# Nanobody variants against ribosomal protein L18e

The target is 50S ribosomal protein L18e from Candidatus Bathyarchaeota archaeon.

Target sequence: MSRSPELRSRAARKVLLAVEESAKHSRFWKSVEEILSKSRSRRAEVNIGKIARLTKPGDKIVVPGKVLGGGSIKHAVTVAALSFSSTALNKLRAAGCNVMQIDEFAKVEPKGSGVKIIV

Starting nanobody, numbered sequentially rather than by an antibody scheme: QVQLVESGGGVVQTGDSLMLSCTVSGHTLSKINVGWFRQTPRKQREFVAAIRAIGGEKIYGNSVKGRFTVSRDNAKNMVYLRMNSLKPEDTAVYFCAVSEVLNRDVEGPENYEYWGQGTQVTVSS

This is the structural model for those sequences.
Amino acid sequence: MSRSPELRSRAARKVLLAVEESAKHSRFWKSVEEILSKSRSRRAEVNIGKIARLTKPGDKIVVPGKVLGGGSIKHAVTVAALSFSSTALNKLRAAGCNVMQIDEFAKVEPKGSGVKIIV
Amino acid sequence: QVQLVESGGGVVQTGDSLMLSCTVSGHTLSKINVGWFRQTPRKQREFVAAIRAIGGEKIYGNSVKGRFTVSRDNAKNMVYLRMNSLKPEDTAVYFCAVSEVLNRDVEGPENYEYWGQGTQVTVSS
């Protein structure tokens, strides 16, 4: 299916291409692809507090959108997203989280086994 | 705050149909999985049906497949459970529930963060 034409930044195109390739061989990445391609205004905007509520130490998650700095987190998780606010980065790093771009994460977790999708 | 309110329960006869509604406030249906569970006093909650955020996929428990249909109306923020060909074994309190982790297994009640108060369905023989 066609990609939304609003995804024009070089960084966003790189992530979408990586997700599209991974989706050929993974139900997890197919689900991420479906979310990212639906609509220009439908990318996730997920606060740290929501991540904290929905995860346990050691969890790996993908946010198909932007991570925002609202709330707090006190346990370490791996978080992959399209982007992070500076407040979100500071709080995640202070809690010992691993922070990645989605395309980087797809190389580390090509099947996405055990990974949570949070929007 | 996410809140769930079930409605539509009641007393019906074997063979009847009934439609339950779940009104979801504090969230958008396109971003959550919604499940229906039922419980009798002596048993653990049983999975009935769910509708996923991703793709709108509908999943049914084996005991209700072919008789029950789950659906949603995103504009009204409502999820429905149409129950056809009701049997006395369908007598239970029915709950709707919300999960915010989109790729999680929908059949496990432990995978849902928010629950309604439940509505009683009683099927007379």
């Amino acid at each position: 299916m066609s990609r939304s034409p609003e995804l024009r930044s070089r960084a966003a195109r790189k992530v979408l291409l990586a997700v599209e390739e991974s989706a050929k061989h993974s139900r997890f990445w197919k689900s991420v692809e479906e979310i990212l391609s639906k609509s220009r205004s439908r990318r996730a905007e997920v606060n740290i507090g929501k991540i904290a509520r929905l995860t346990k130490p050691g969890d790996k998650i993908v946010v198909p959108g932007k991570v925002l700095g609202g709330g707090s987190i006190k346990h370490a998780v791996t978080v992959a997203a399209l982007s992070f606010s500076s407040t979100a980065l500071n709080k995640l790093r202070a809690a010992g989280c691993n922070v990645m771009q989605i395309d980087e994460f797809a190389k580390v977790e090509p099947k996405g086994s055990g990974v949570k999708i949070i929007v | 705050q996410v809140q769930l309110v079930e409605s539509g329960g009641g007393v019906v006869q074997t063979g009847d149909s009934l439609m339950l509604s779940c009104t979801v406030s504090g969230h958008t249906l396109s971003k959550i999985n919604v499940g229906w569970f039922r419980q009798t006093p002596r048993k653990q909650r049983e999975f009935v049906a769910a509708i996923r955020a991703i793709g709108g996929e509908k999943i049914y428990g084996n005991s209700v497949k072919g008789r029950f249909t789950v659906s949603r109306d995103n504009a009204k923020n409502m999820v429905y459970l149409r129950m056809n060909s009701l049997k006395p074994e369908d007598t239970a309190v029915y709950f709707c529930a919300v999960s915010e982790v989109l790729n999680r297994d929908v059949e496990g009640p432990e995978n849902y963060e928010y629950w309604g108060q439940g509505t009683q369905v009683t099927v007379s023989s």

All structures and binding effects here come from computation, not experiment.

## E100L and L102F

Changing E to L at position 100 and L to F at position 102 is predicted to be strongly deleterious. In the starting binder, E100 forms salt bridges with target K50 and R53, while L102 rests against target I117 and V119 and shares a backbone hydrogen bond with I117. The variant has no reliable pose, so lost charge and added bulk are both possible causes. The starting design remains the template, the best design so far.

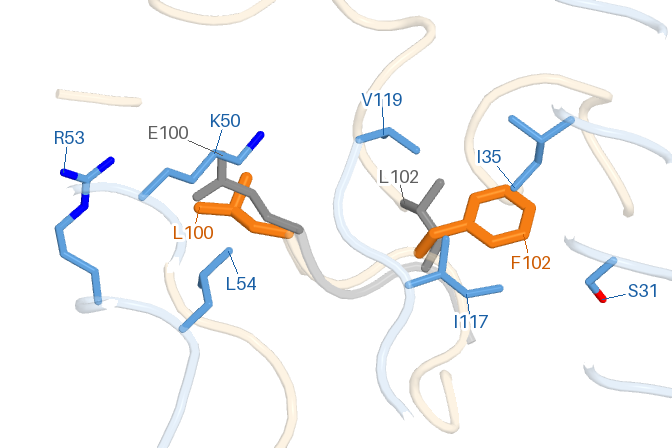
E100L and L102F near target K50, R53, I117 and V119, with old side chains gray, new ones orange and target residues blue. Dashes in these pictures mark polar contacts in a single prediction; the discussion ignores those that don't recur across predictions.

## G55F and N103D

With G to F at position 55 and N to D at position 103, the variant scores far below the template. Binder G55 makes a backbone hydrogen bond to target E34, and N103 hydrogen-bonds to the backbone of target V115 and I117. Aspartate lacks asparagine's donor group, which may matter, but the variant cannot be placed with confidence and neither substitution is tested alone.

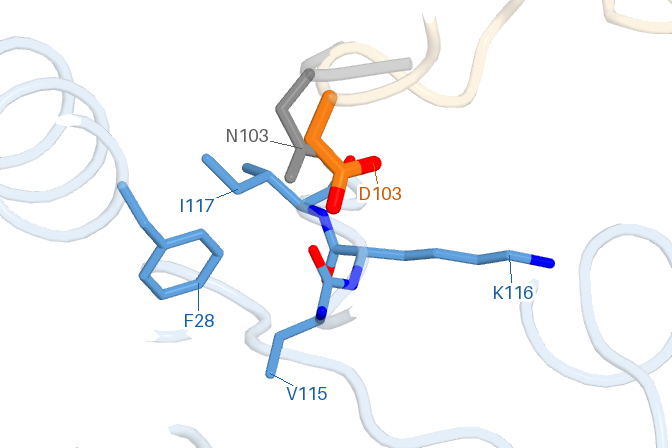
N103D, overlaid on the template's pose, near target V115, K116 and I117.

## G55R

G to R at position 55 is predicted to be beneficial. Where glycine offers only backbone, arginine lies against target E34 and forms a salt bridge with it. That pairing in CDR2 apparently outweighs the nearby positive charge of target R27. This variant becomes the template.

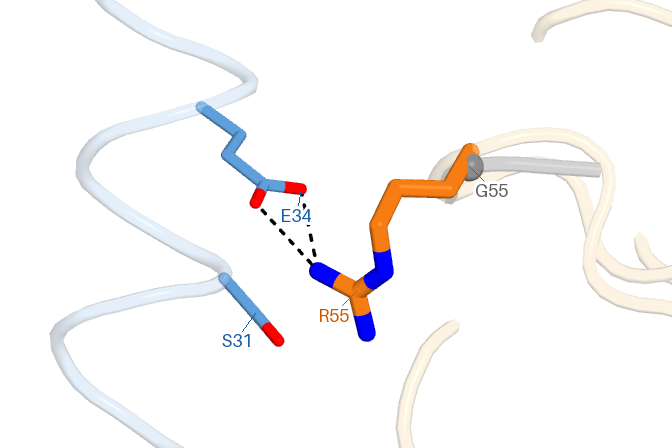
G55R beside target S31 and E34.

## E100F and R104V

The variant with E to F at position 100 and R to V at position 104 outperforms the template in silico. Binder F100 gives up the salt bridges but lies against target K50 and V119, adding a backbone hydrogen bond to V119. V104 makes no lasting contact, yet removes a positive charge near target K116. Better nonpolar packing and less repulsion could each contribute.

Elsewhere, binder K31 moves from target V119 to the backbone of R42, and binder Y114 loses its hydrogen bond to target R53. Both substitutions are kept.

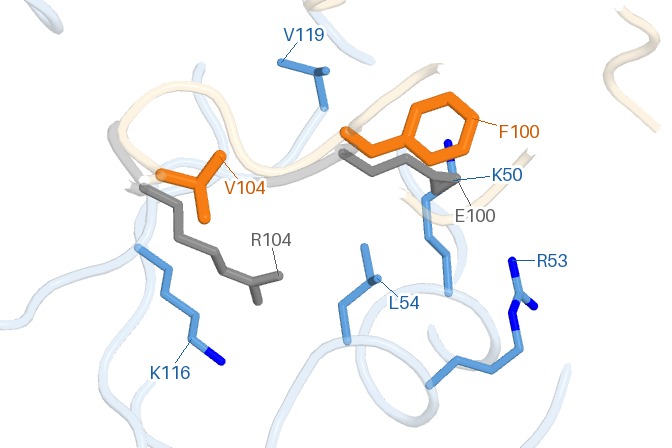
E100F and R104V with target K50, R53, K116 and V119.

## L102V

L to V at position 102 is expected to give a much weaker binder. Valine keeps the backbone bond and side-chain contact with target I117, but no longer reaches V119, and the pose shifts. This CDR3 position seems to need leucine's reach, and the template keeps it.

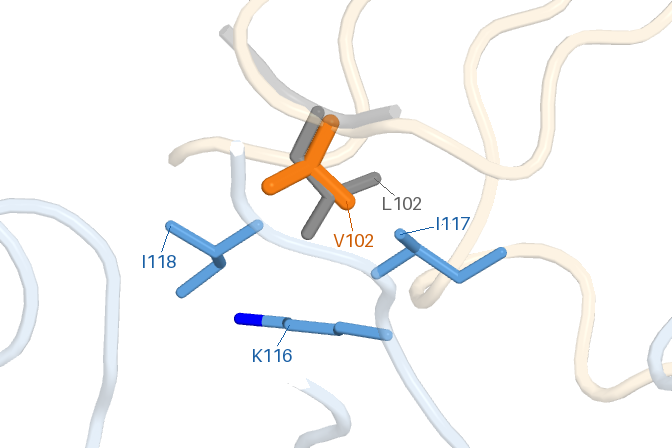
L102V near target K116, I117 and I118, with the old binder overlaid on the new pose.

## K31M and G56D

Combining K to M at position 31 with G to D at position 56 scores above the template. Binder M31, in CDR1, trades lysine's contacts with target R42 for contacts with I35, K38 and S39. An uncharged, flexible side chain plausibly suits this partly nonpolar, partly basic patch. Binder S30 and A53 also gain backbone hydrogen bonds to target K38.

D56 only grazes K38, where glycine made no stable contact, though its negative charge may help. The two effects cannot be separated, and both substitutions enter the template.

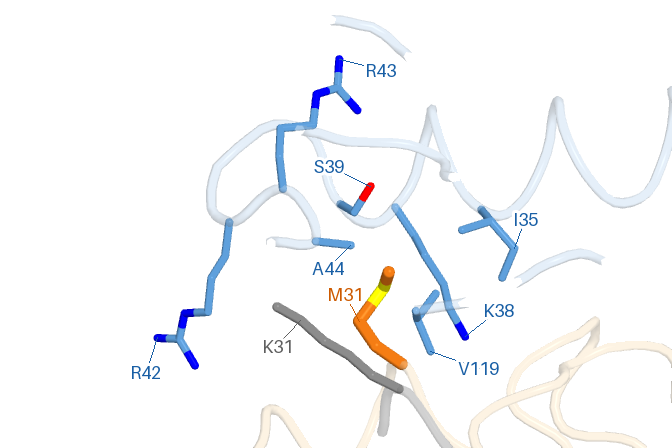
K31M with target I35, K38, S39 and R42.

## I54L

I to L at position 54 underperforms badly in silico. Isoleucine touches target S31 and I35, whereas leucine retains only I35. Binder M31 also drifts from target I35 and S39 toward R42, A44 and V119, and binder S30 loses its bond to target K38. The side chains are the same size, so branching probably matters here. The template is unchanged.

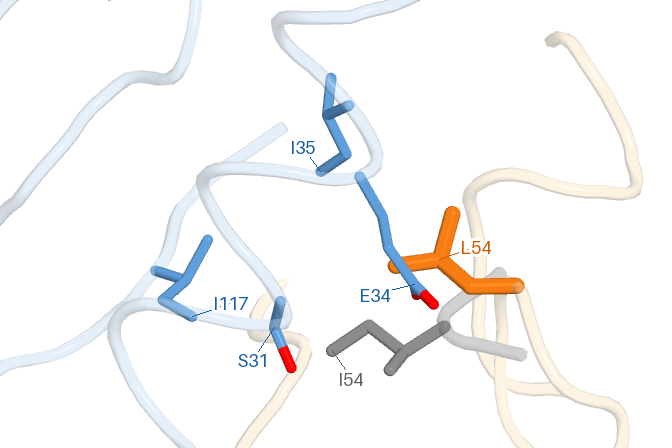
I54L beside target S31 and I35.

## A53F

A to F at position 53 is predicted to be deleterious. The ring adds contacts with target I35 and K38, and the backbone bond to K38 survives. However, binder M31 loses target I35 and binder S30 loses its bond to K38. The added bulk seems to displace useful neighbors, and alanine stays.

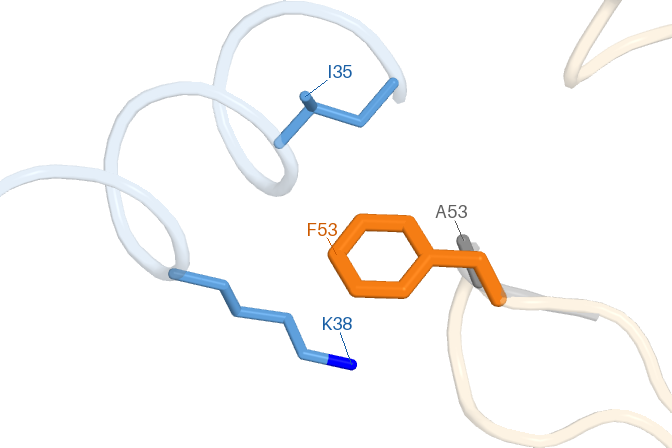
A53F beside target I35 and K38.

## S30T and F100H

S to T at position 30, together with F to H at position 100, scores far below the template and is dropped. No dependable pose emerges. Threonine adds a branch where the binder's backbone bonds to target K38, and histidine puts a more polar ring against target K50 and V119. Either could be responsible.

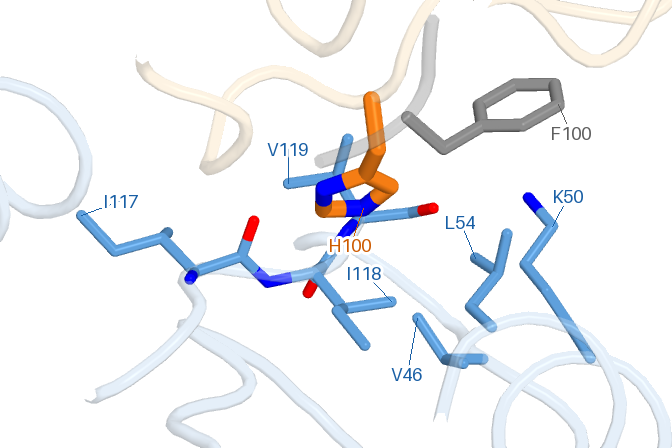
F100H, overlaid on the template's pose, near target K50, L54 and V119.

## F100Q and L102M

A much weaker binder is expected from F to Q at position 100 plus L to M at position 102. In the template, these residues both touch target V119, and L102 also contacts target I35 and I117. Glutamine is polar and methionine is more flexible than leucine, so both might loosen this cluster, although the pose is too uncertain to tell. Neither is retained.

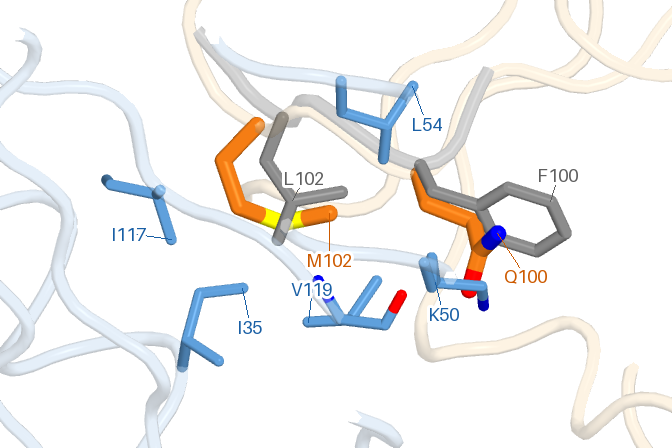
F100Q and L102M, overlaid on the template's pose, near target I35, K50, I117 and V119.

## L102G

L to G at position 102 is predicted to be highly deleterious and is not kept. Glycine removes the side chain that spans target I35, I117 and V119, and the model finds no convincing pose. Glycine could in principle still make the backbone bond to I117, which suggests that this bond alone is insufficient.

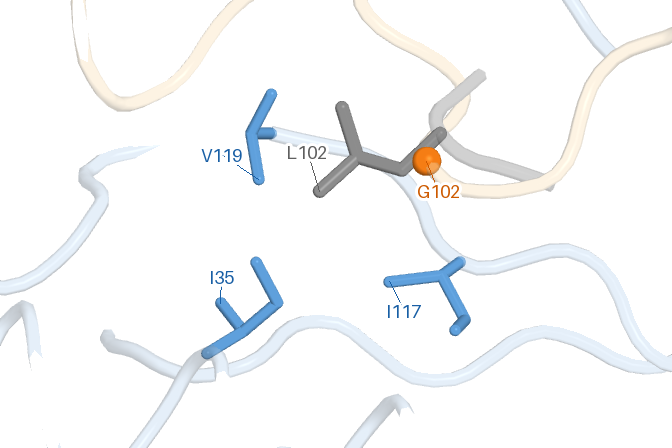
L102G, overlaid on the template's pose, near target I35, I117 and V119.

## F100L and E113D

The variant carrying F to L at position 100 and E to D at position 113 underperforms the template in silico. Binder L100 preserves phenylalanine's contacts with target K50 and V119, including the backbone bond, while the shorter D113 only brushes target L54, which E113 lies against. Either smaller side chain may cover less surface. The template stands.

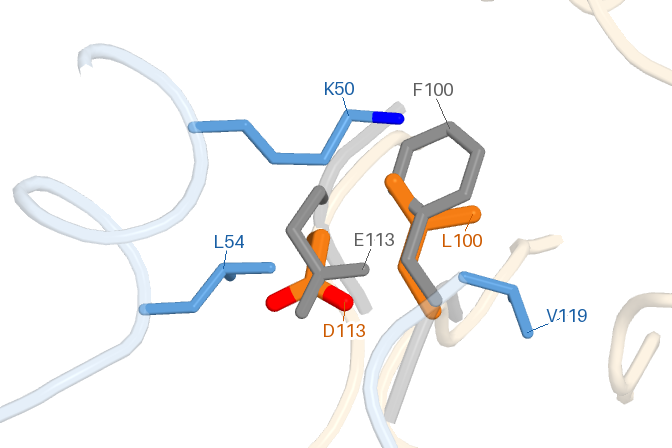
F100L and E113D with target K50, L54 and V119.

## M31K and F100E

Reverting M to K at position 31 and F to E at position 100 scores far below the template. The salt bridges to target K50 and R53 return, as does the bond from binder Y114 to R53. But position 100 loses target V119, binder K31 leaves the I35 patch, and the backbone bonds to target K38 and E34 disappear. The nonpolar pair appears to be worth more than the restored charges, and it remains.

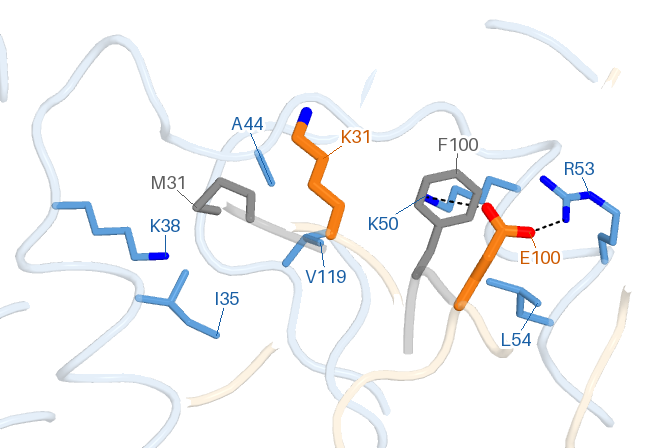
M31K and F100E with target I35, K38, K50, R53 and V119.

## I54L and R55G

I to L at position 54 with R to G at position 55 is expected to weaken binding. Binder G55 keeps a backbone bond to target E34 but forfeits the salt bridge, a likely cost. Here L54 touches both target S31 and I35, and the drop is smaller than for I54L alone, perhaps because glycine lets the loop adjust. The template is retained.

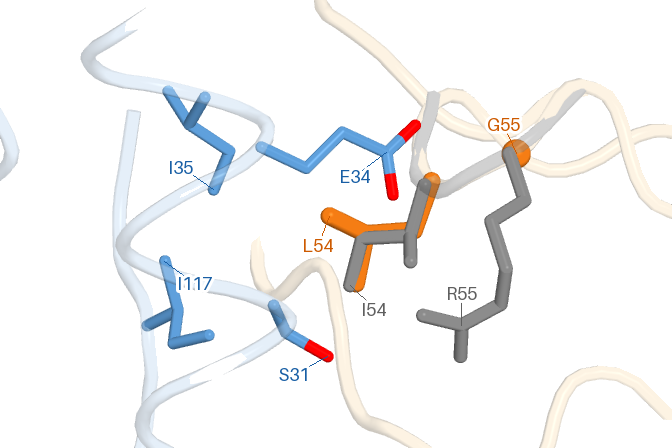
I54L and R55G beside target S31, E34 and I35.

## D56L and L102Y

D to L at position 56 and L to Y at position 102 together underperform severely in silico, with no trustworthy pose. The first removes a negative charge near target K38. The second introduces a bulky ring with a hydroxyl among target I35, I117 and V119. Crowding there would fit the earlier F102 result, but neither ring is tested alone. Both substitutions are discarded.

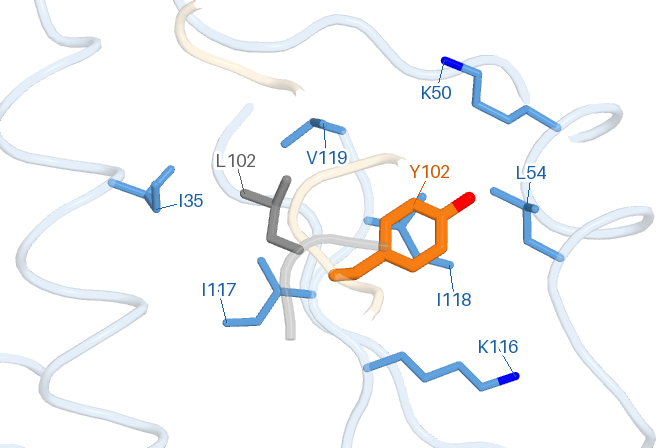
L102Y, overlaid on the template's pose, near target I35, I117 and V119.

## A53K and R55E

A to K at position 53 with R to E at position 55 is predicted to be deleterious. Binder E55 still touches target E34, but like charges replace the salt bridge. Binder K53 makes no stable contact, the backbone bonds from positions 30 and 53 to target K38 vanish, and binder M31 slips off target I35 and S39. Repulsion at either substitution could contribute, and the template is unchanged.

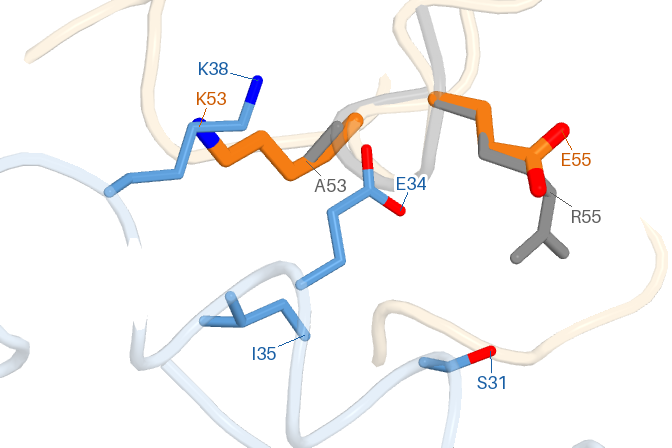
A53K and R55E near target E34, I35 and K38.

## Final design

The best design carries K31M, G55R, G56D, E100F and R104V. It scores far above the starting nanobody, and its interface is modelled with confidence.

Final sequence: QVQLVESGGGVVQTGDSLMLSCTVSGHTLSMINVGWFRQTPRKQREFVAAIRAIRDEKIYGNSVKGRFTVSRDNAKNMVYLRMNSLKPEDTAVYFCAVSFVLNVDVEGPENYEYWGQGTQVTVSS

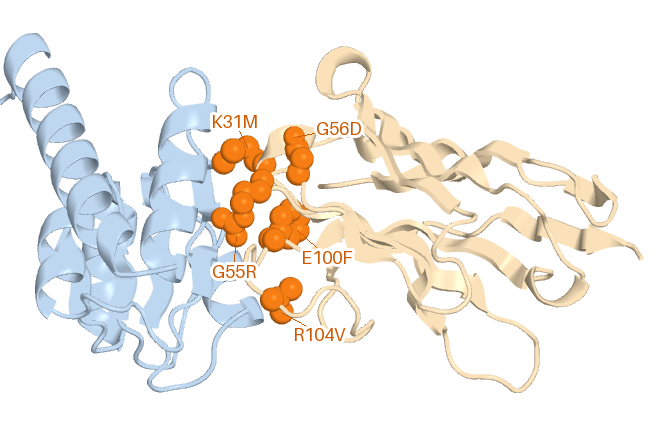
The final complex, with the target pale blue, the binder pale orange and side chains that differ from the start as orange spheres.

## What this target wants from a binder

The predictions favor a CDR3 that hydrogen-bonds to the target backbone at V115, I117 and V119 and covers the nonpolar surface alongside. Binder position 102 does best as leucine, bridging target I35, I117 and V119. Position 100 favors phenylalanine over glutamate, despite the basic residues nearby. Binder N103 supplies hydrogen bonds, while V101 and E113 contact target L54, though none of these three is varied alone.

Along the target's helix, the predictions favor methionine at binder position 31, small alanine at 53, isoleucine at 54 and arginine at 55 to pair with target E34. Binder D56 and V104 may help by suiting the positive charges of target K38 and K116, but their effects are not isolated.

The models argue against shortening L102, and less conclusively against aromatic rings there, polar residues at 100 and an acid at 55. They also disfavor bulk at 53 and other changes that cost the binder its backbone bonds to target K38.